# Editing a nanobody against a 3-keto-disaccharide hydrolase domain-containing protein

The target is a 3-keto-disaccharide hydrolase domain-containing protein from Verrucomicrobiota.

Target sequence: MRTRLSALLLGLATLGAADAPKTLSEAPATLLAQTDKLVGADEMTKGSPALAWKIAKGRWERTTLGTSGAELPADKNNAVIRLPVKLESFVLAFDVRLDGAASLAFTINNAKEQLARVIIAPTHVSLRRDDYDGNGPEKAFTLFTQPMSIDAGTWHTVVFEMVGDTVVLTVDGKISGWGSEPAYAKEIRANPGFHIDGTFATVRNVRLWTAKAEPKPTWAEKKGALPRPLEKPRK

Starting nanobody, numbered sequentially along the chain: DVQLQASGGGSVQAGGSLRLSCVASQNIGNLLYMGWYRQVPGSQRERVALIFADVKYYAGSVEGRFTISRDNAKNSIYLQMNNLKPEDSAVYYCRAFGDSVYWGQGTQVTVSS

Predicted structure:
């Protein structure tokens, strides 16, 4: 299995300038997940091989820089694109550039509802548990948030990890947060996707790996060095 | 490297019209996202209108009065501003998004009552 990363590297040239993304075959650094098999990779650029993305809402356009999305005025809702796959433990990585959108979110669903999301906004990044039980008693709440400035036209790297009941967000290799939700261990994971609020944002270099069911041996130590997750409000 | 030059500002009475132009130094056919912003002294620049591929977006305060358009053959975008109001007075800037973010120099619009 680990030899597949080596086989994928055979077709790749050197990396570009300092801000260029790493090759799509190279697994990202992780805090929680033991990265396993490459499931899929997509530069998201015009002319590059595409994964089987499905547009649910909005206008989406593959460009030389990546795939740009914007709300359509008539939809009165976020632009949405999803990859119709089922997952267990996994790692997903991508680059994002905000160019006027109020946010880009990465989402992961169960069979019906969103489980968790990463939010990238001009003023902050965050990791959120969604209302995964629909009309049940659970409500969405923020697990981690970090104020930071994300200027239009700048690229940021995002790594999302989900193993058992735990999720980890890392932005730009240095801003990390985590949370746990016991119910996550019981949920299927499906249809990773992007939601864009407004006009517009661009994603590129989407990469998806499976991960082993066991966390990295170093996770307990790394977790202790991260901010404590925010607690669900009691009501 | 893209240079943007905005023009067409001026003074007009309320209810009047102006047309702004923004000319790019290079081919804009590869620029998916271009738009108009405006700034009143003491405030941040606000987004007025955007064109993304063939889709147009407007701030609520100008919808129905302003129209953005694009002419790739002339490397230009335009803002037709009708039924102008004193609160539309500002410096107007064009903006383009490519491998970097580009701003034009501003053009002043002044609407008198």
């Amino acid at each position: 299995m680990r030899t597949r990363l080596s086989a994928l590297l055979l077709g790749l040239a050197t990396l570009g300038a300092a801000d260029a993304p790493k090759t799509l075959s190279e697994a990202p650094a992780t805090l929680l997940a033991q990265t396993d098999k490459l499931v899929g990779a997509d530069e998201m650029t015009k002319g590059s091989p595409a994964l089987a993305w499905k547009i649910a809402k909005g206008r989406w356009e593959r460009t030389t820089l990546g795939t740009s999305g914007a709300e359509l005025p008539a939809d009165k809702n976020n632009a949405v694109i999803r990859l119709p796959v089922k997952l267990e433990s996994f790692v997903l990585a991508f680059d994002v550039r905000l160019d006027g959108a109020a946010s880009l979110a990465f989402t992961i669903n169960n069979a019906k509802e969103q489980l968790a999301r990463v939010i990238i906004a001009p003023t902050h990044v965050s990791l959120r548990r969604d209302d995964y039980d629909g009309n049940g008693p659970e409500k969405a709440f923020t697990l981690f948030t970090q104020p930071m400035s994300i200027d239009a036209g700048t690229w940021h790297t995002v790594v999302f990890e989900m193993v058992g009941d735990t999720v980890v967000l890392t932005v730009d290799g240095k801003i990390s947060g985590w949370g746990s939700e016991p119910a996550y261990a019981k949920e299927i994971r499906a249809n990773p996707g992007f939601h864009i609020d407004g006009t517009f944002a661009t994603v590129r270099n989407v990469r998806l790996w499976t991960a082993k069911a066991e966390p990295k041996p170093t996770w307990a130590e790394k977790k202790g060095a991260l901010p404590r997750p925010l607690e669900k409000p009691r009501k | 490297d893209v240079q943007l030059q905005a023009s067409g500002g001026g003074s007009v009475q309320a209810g009047g019209s102006l047309r702004l132009s923004c000319v790019a130094s290079q081919n804009i056919g590869n620029l998916l996202y271009m738009g108009w912003y405006r700034q009143v002294p003491g405030s941040q620049r606000e987004r007025v209108a955007l064109i993304f591929a063939d889709v147009k977006y407007y701030a609520g305060s100008v919808e129905g009065r302003f129209t953005i358009s694009r002419d790739n053959a002339k490397n230009s975008i335009y803002l037709q501003m009708n039924n102008l109001k004193p609160e539309d007075s500002a410096v107007y800037y064009c903006r383009a998004f490519g491998d970097s973010v580009y701003w034009g120099q501003g053009t002043q619009v002044t609407v008198s009552s």

Every structure and every effect on binding described here is computed rather than measured.

## F97->R

How does F97->R affect recognition of the target? Predicted recognition suffers badly against the starting design. In the binder's CDR3, F97 rests against target D99 and F200; with arginine, no reliable binding arrangement emerges. A flexible, charged chain appears to be a poor substitute for the ring, despite the nearby aspartate.

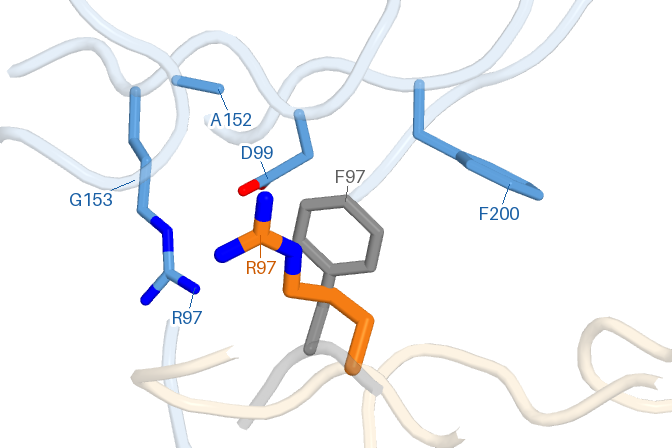
F97->R near target R97, D99, A152 and F200, with the old side chain gray, the new one orange and target residues blue. In every panel, a dashed line is a polar contact in that particular model; the text follows the consensus of the predictions, so the two can differ.

## F97->Y

Is the F97->Y mutant worse at binding than the running best? Yes, it is predicted to be worse. Tyrosine keeps the contact with target D99 but loses F200, although binder L32 gains target L65 and binder F52 gains F200. Even one added hydroxyl seems unwelcome here, and F97 stays.

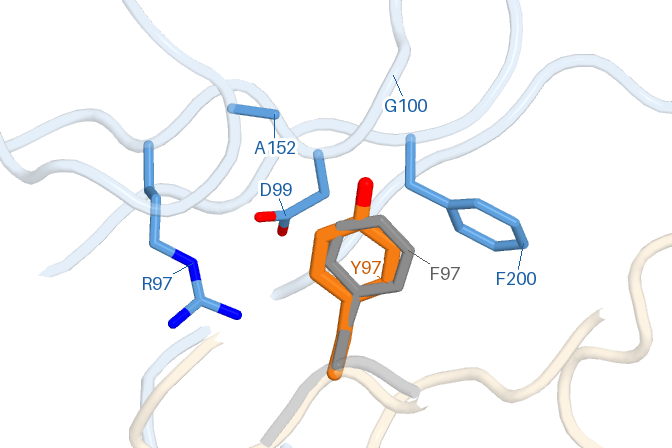
F97->Y near target R97, D99, A152 and F200.

## L32->I + Y57->W

Should L32->I + Y57->W go into affinity maturation? No; the pair is predicted to undermine binding severely. Binder L32 touches target T63, while Y57 in CDR2 hydrogen-bonds to the target's E71 backbone and lies against P73 and T199. The mutant cannot be placed with confidence. Tryptophan is bulkier and lacks the hydroxyl, a plausible cause, though neither edit is isolated.

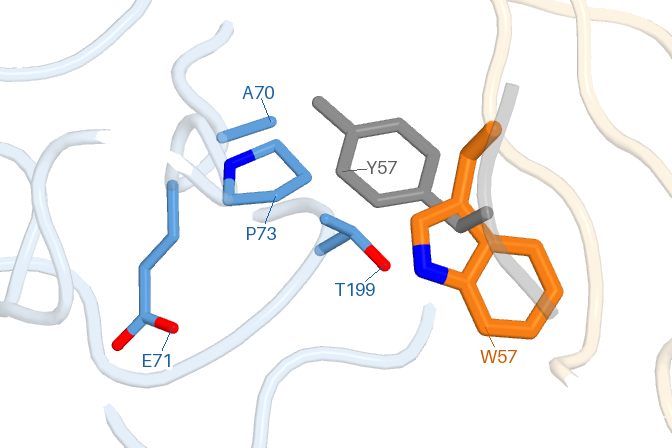
Y57->W near target A70, E71, P73 and T199.

## G29->D

Would G29->D hurt the binder's grip? No, binding is expected to hold about steady. This CDR1 position makes no lasting target contact as either residue, which may explain why the charge is tolerated. The edit is not kept.

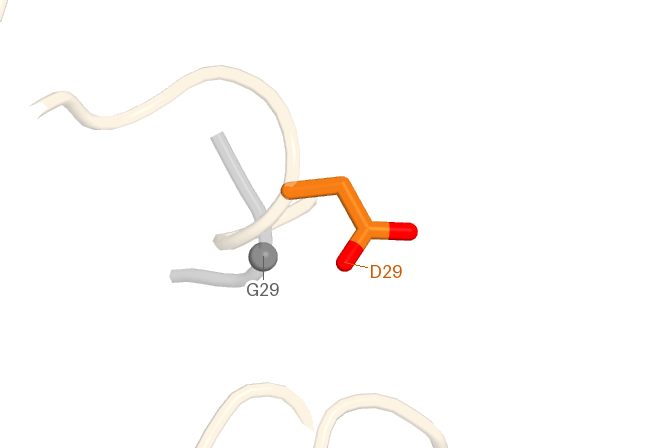
G29->D, with no target residue close enough to draw.

## L50->V + Y57->F

How does the L50->V + Y57->F mutant bind compared with the running best? It is modelled to bind far more weakly, with no dependable pose. Binder L50 has no stable target contact beforehand, whereas Y57 bonds to the target's E71 backbone. Losing the tyrosine hydroxyl could explain the result, but the smaller valine may contribute.

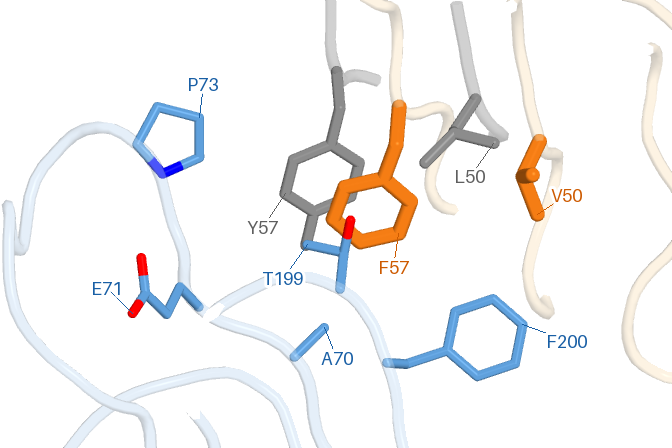
L50->V + Y57->F near target E71, P73, T199 and F200.

## K56->W + F97->N

If K56->W + F97->N is introduced, does binding go down? Yes, predicted binding drops sharply, and the binder's placement becomes uncertain. Binder K56 only grazes target P73, while F97 lies against target D99 and F200. A penalty for small, polar asparagine would fit the other results at position 97, though tryptophan may share the blame.

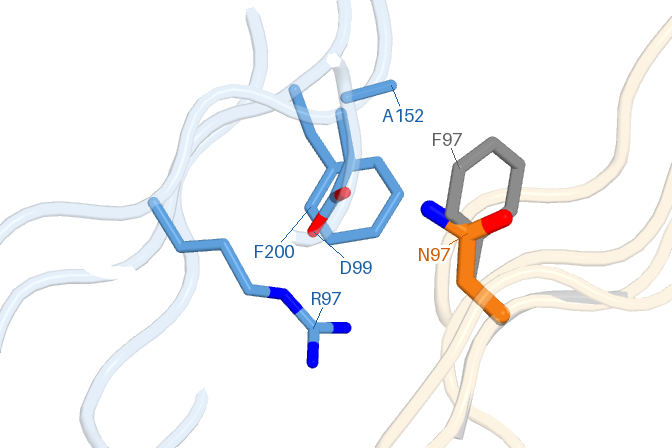
F97->N, laid onto the earlier design's pose, near target R97, D99, A152 and F200.

## L32->I + Y33->F + D99->E

What does L32->I + Y33->F + D99->E do to recognition? Predicted recognition improves, and this mutant becomes the running best. Binder I32 keeps target T63 and adds L65 and F200, while F33 retains tyrosine's contact with F200. Binder D99 only brushed target L65 and R97; E99 settles against L65 and hydrogen-bonds to R97 through its own backbone. Fuller coverage of nonpolar surface may explain the gain, but no single edit can claim it.

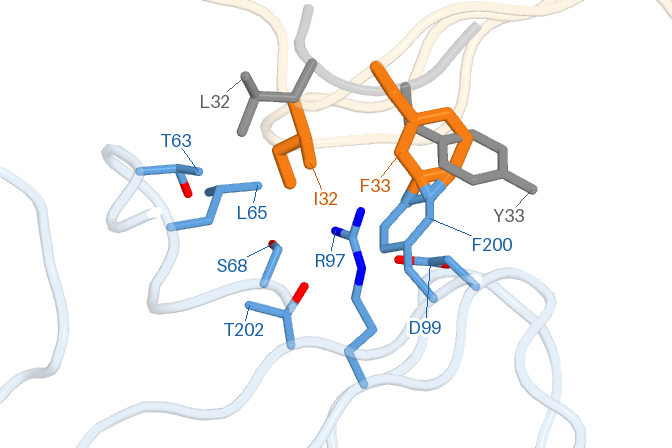
L32->I + Y33->F near target T63, L65, R97 and F200.

## G29->D + L31->F

Is the G29->D + L31->F mutant a poorer binder than the running best? No, it is predicted to be better, and both edits are carried forward. Neither position holds a steady target contact before or after. Elsewhere, binder F33 gains target D99, and binder L50 and F52 gain target F200 as F97 loses it. An indirect shift of CDR1 is possible. The earlier neutral result for G29->D points toward L31->F, but comes from a different background.

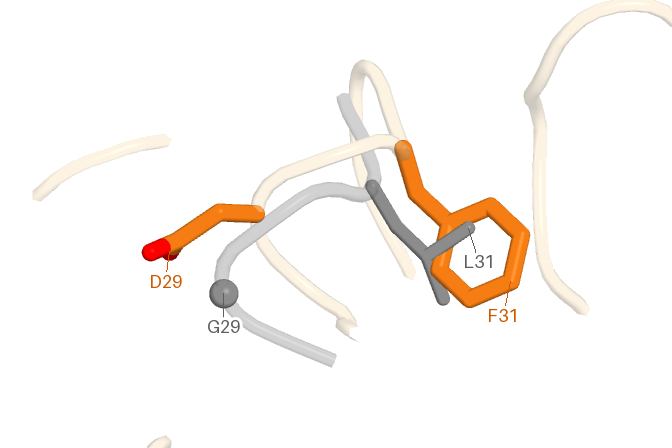
G29->D + L31->F, with no target residue close enough to draw.

## K56->I

Does K56->I belong in affinity maturation? No; it weakens computed binding, so K56 stays. The binder's lysine skims target P73, and isoleucine makes no lasting contact. So small a change in contacts does not readily explain the loss.

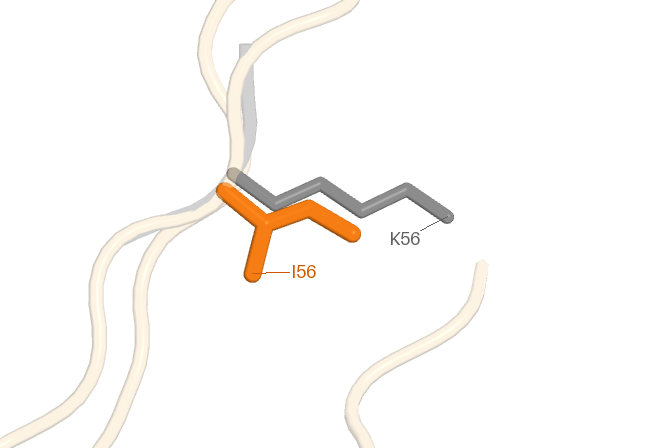
K56->I, with no target residue close enough to draw.

## F52->I

Would F52->I loosen the binder's grip? Yes, it is predicted to weaken binding greatly. In CDR2, F52 spreads across target R59, E61, S68, G69, A70 and F200; with isoleucine, no convincing complex forms in the model. A flat ring can lie close over small residues and backbone, which a branched chain probably cannot match.

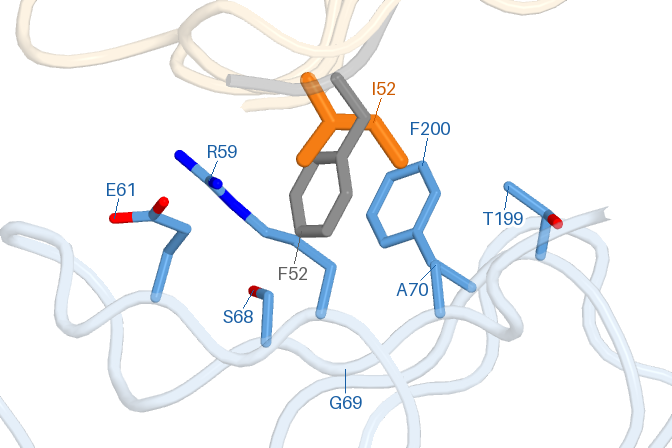
F52->I near target R59, E61, S68, G69, A70 and F200.

## V101->I

How does the V101->I mutant compare with the running best? It is predicted to bind more tightly and takes its place. In CDR3, valine only just reaches target D99, A152 and G153, whereas isoleucine nestles against A152 and G153. The extra carbon seems to close a gap beside this target loop.

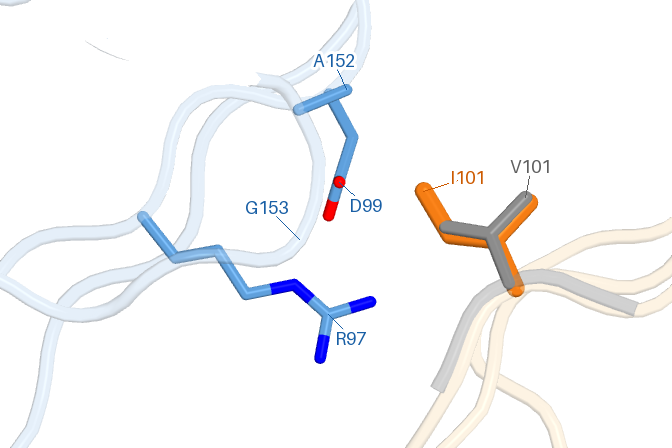
V101->I near target R97, D99, A152 and G153.

## F33->S

Does binding go down with F33->S? No, predicted binding goes up, and the edit is kept. Binder F33 touches target D99 and F200; serine keeps only F200. Binder I32 and F97 gain target F200, and binder A53 gains R59. Meanwhile, binder F52, V55 and Y57 lose target E61, P73 and F200, respectively. Removing the ring may let its neighbours settle more favourably around F200, though the mixed changes leave this uncertain.

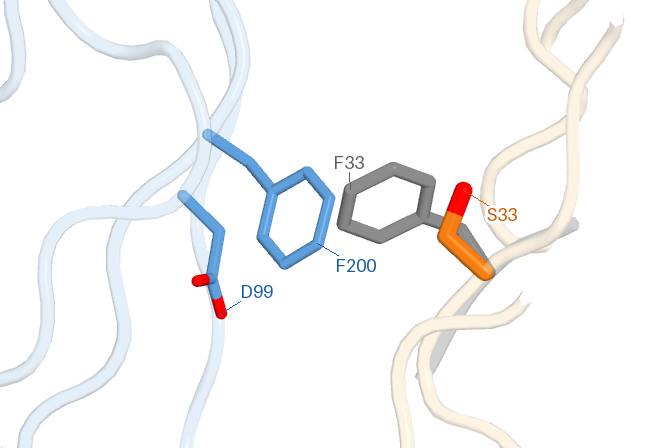
F33->S near target D99 and F200.

## Y57->S + G98->K

How does recognition respond to Y57->S + G98->K? It suffers greatly in the prediction, which finds no trustworthy pose. Serine is probably too short to reproduce binder Y57's contacts with target E71, P73 and T199. Binder G98 bonds through its backbone to target R97, where lysine could bring crowding and charge repulsion. Either edit could be responsible.

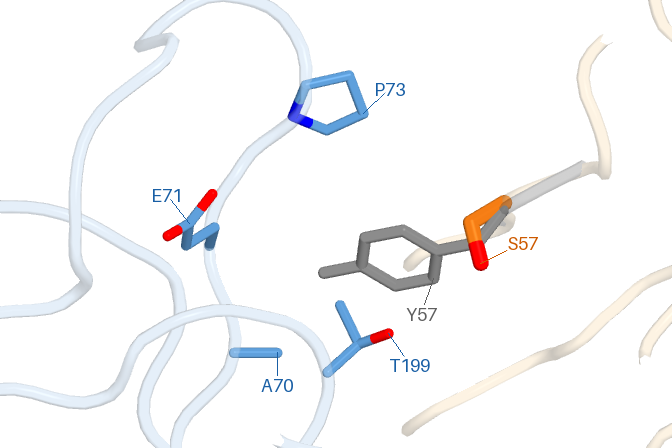
Y57->S, laid onto the earlier design's pose, near target A70, E71, P73 and T199.

## I32->V

Is the I32->V mutant worse at binding than the running best? No, it is predicted to be about equivalent. Valine still meets target T63, L65 and F200, although binder A53 loses target E61. The smaller branched side chain appears sufficient, but the running best keeps I32.

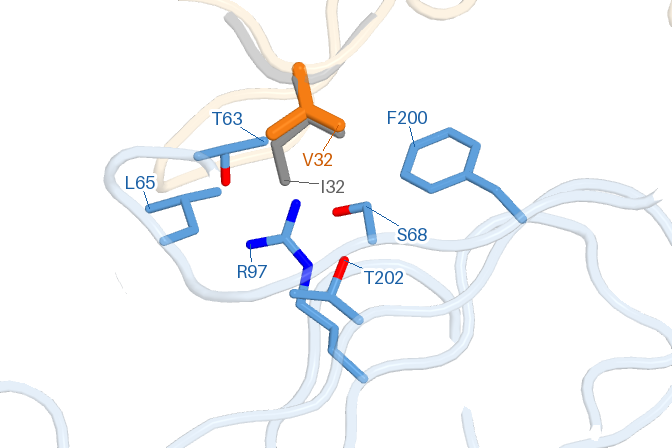
I32->V near target T63, L65 and F200.

## I101->E

Should I101->E go into affinity maturation? No; it is predicted to undermine binding severely. Glutamate gives up isoleucine's contacts with target A152 and G153, while binder L50 loses target F200 and binder A53 loses E61. A carboxylate probably suits this small nonpolar patch poorly, and nearby target D99 may repel it.

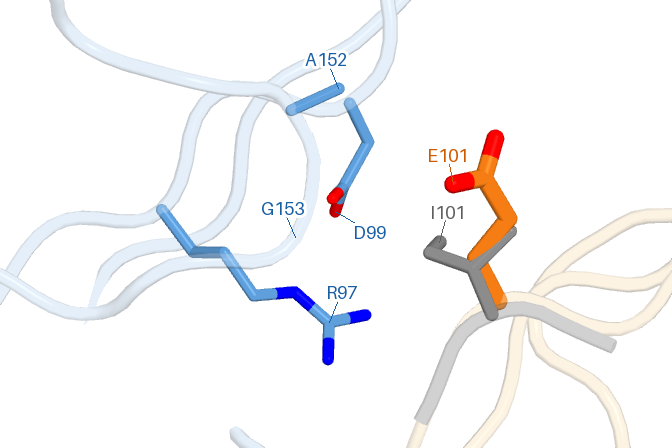
I101->E near target R97, D99, A152 and G153.

## F52->I with S33 and I101 in place

Would F52->I hurt the grip in this background? Yes, predicted binding is again far weaker, with no reliable placement. Binder F52 here covers target R59, S68, G69, A70 and F200, and the intervening edits do not appear to make its ring dispensable.

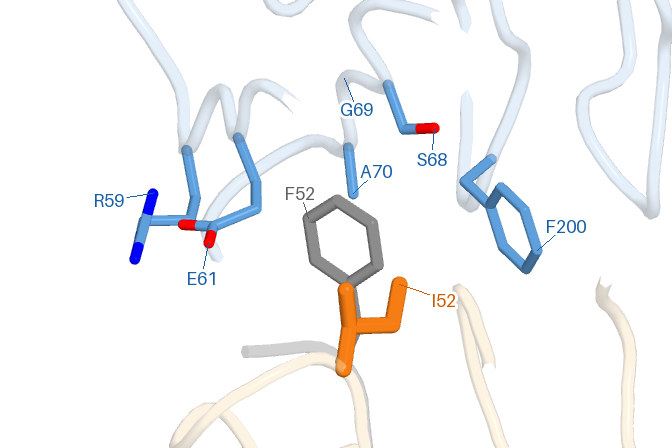
F52->I, laid onto the earlier design's pose, near target R59, S68, G69, A70 and F200.

## The resulting design

The best design carries G29->D + L31->F + L32->I + Y33->S + D99->E + V101->I, with position 33 passing through phenylalanine. It is predicted to bind far better than the start, through a confidently modelled interface.

Final sequence: DVQLQASGGGSVQAGGSLRLSCVASQNIDNFISMGWYRQVPGSQRERVALIFADVKYYAGSVEGRFTISRDNAKNSIYLQMNNLKPEDSAVYYCRAFGESIYWGQGTQVTVSS

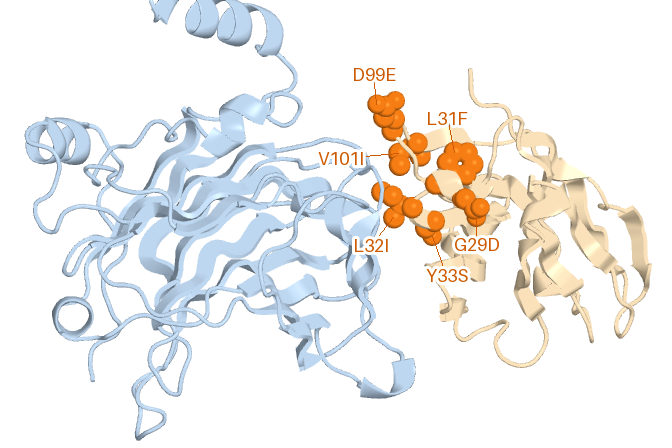
The final complex, with the target pale blue, the binder pale orange and side chains that differ from the start as orange spheres.

## What this target wants from a binder

The predictions favor surrounding target F200 with binder I32, S33, L50, F52 and F97. Phenylalanine is preferred among the residues tried at 52 and 97, isoleucine or valine serves at 32, and serine outperforms phenylalanine at 33. Isoleucine at 101 extends the interface to target A152 and G153, while binder D29 and F31 together seem to help indirectly.

Polar contacts complete the modelled interface: binder R47 hydrogen-bonds to target T199, D54 forms a salt bridge with target R59, Y57 bonds to the target's E71 backbone, and the backbones of G98 and E99 bond to target R97. R47 and D54 are untested by edits.

The predictions argue against polar or charged replacements at binder position 97, isoleucine at 52 or 56, and glutamate at 101. They also favor keeping Y57, although each replacement there is accompanied by another edit.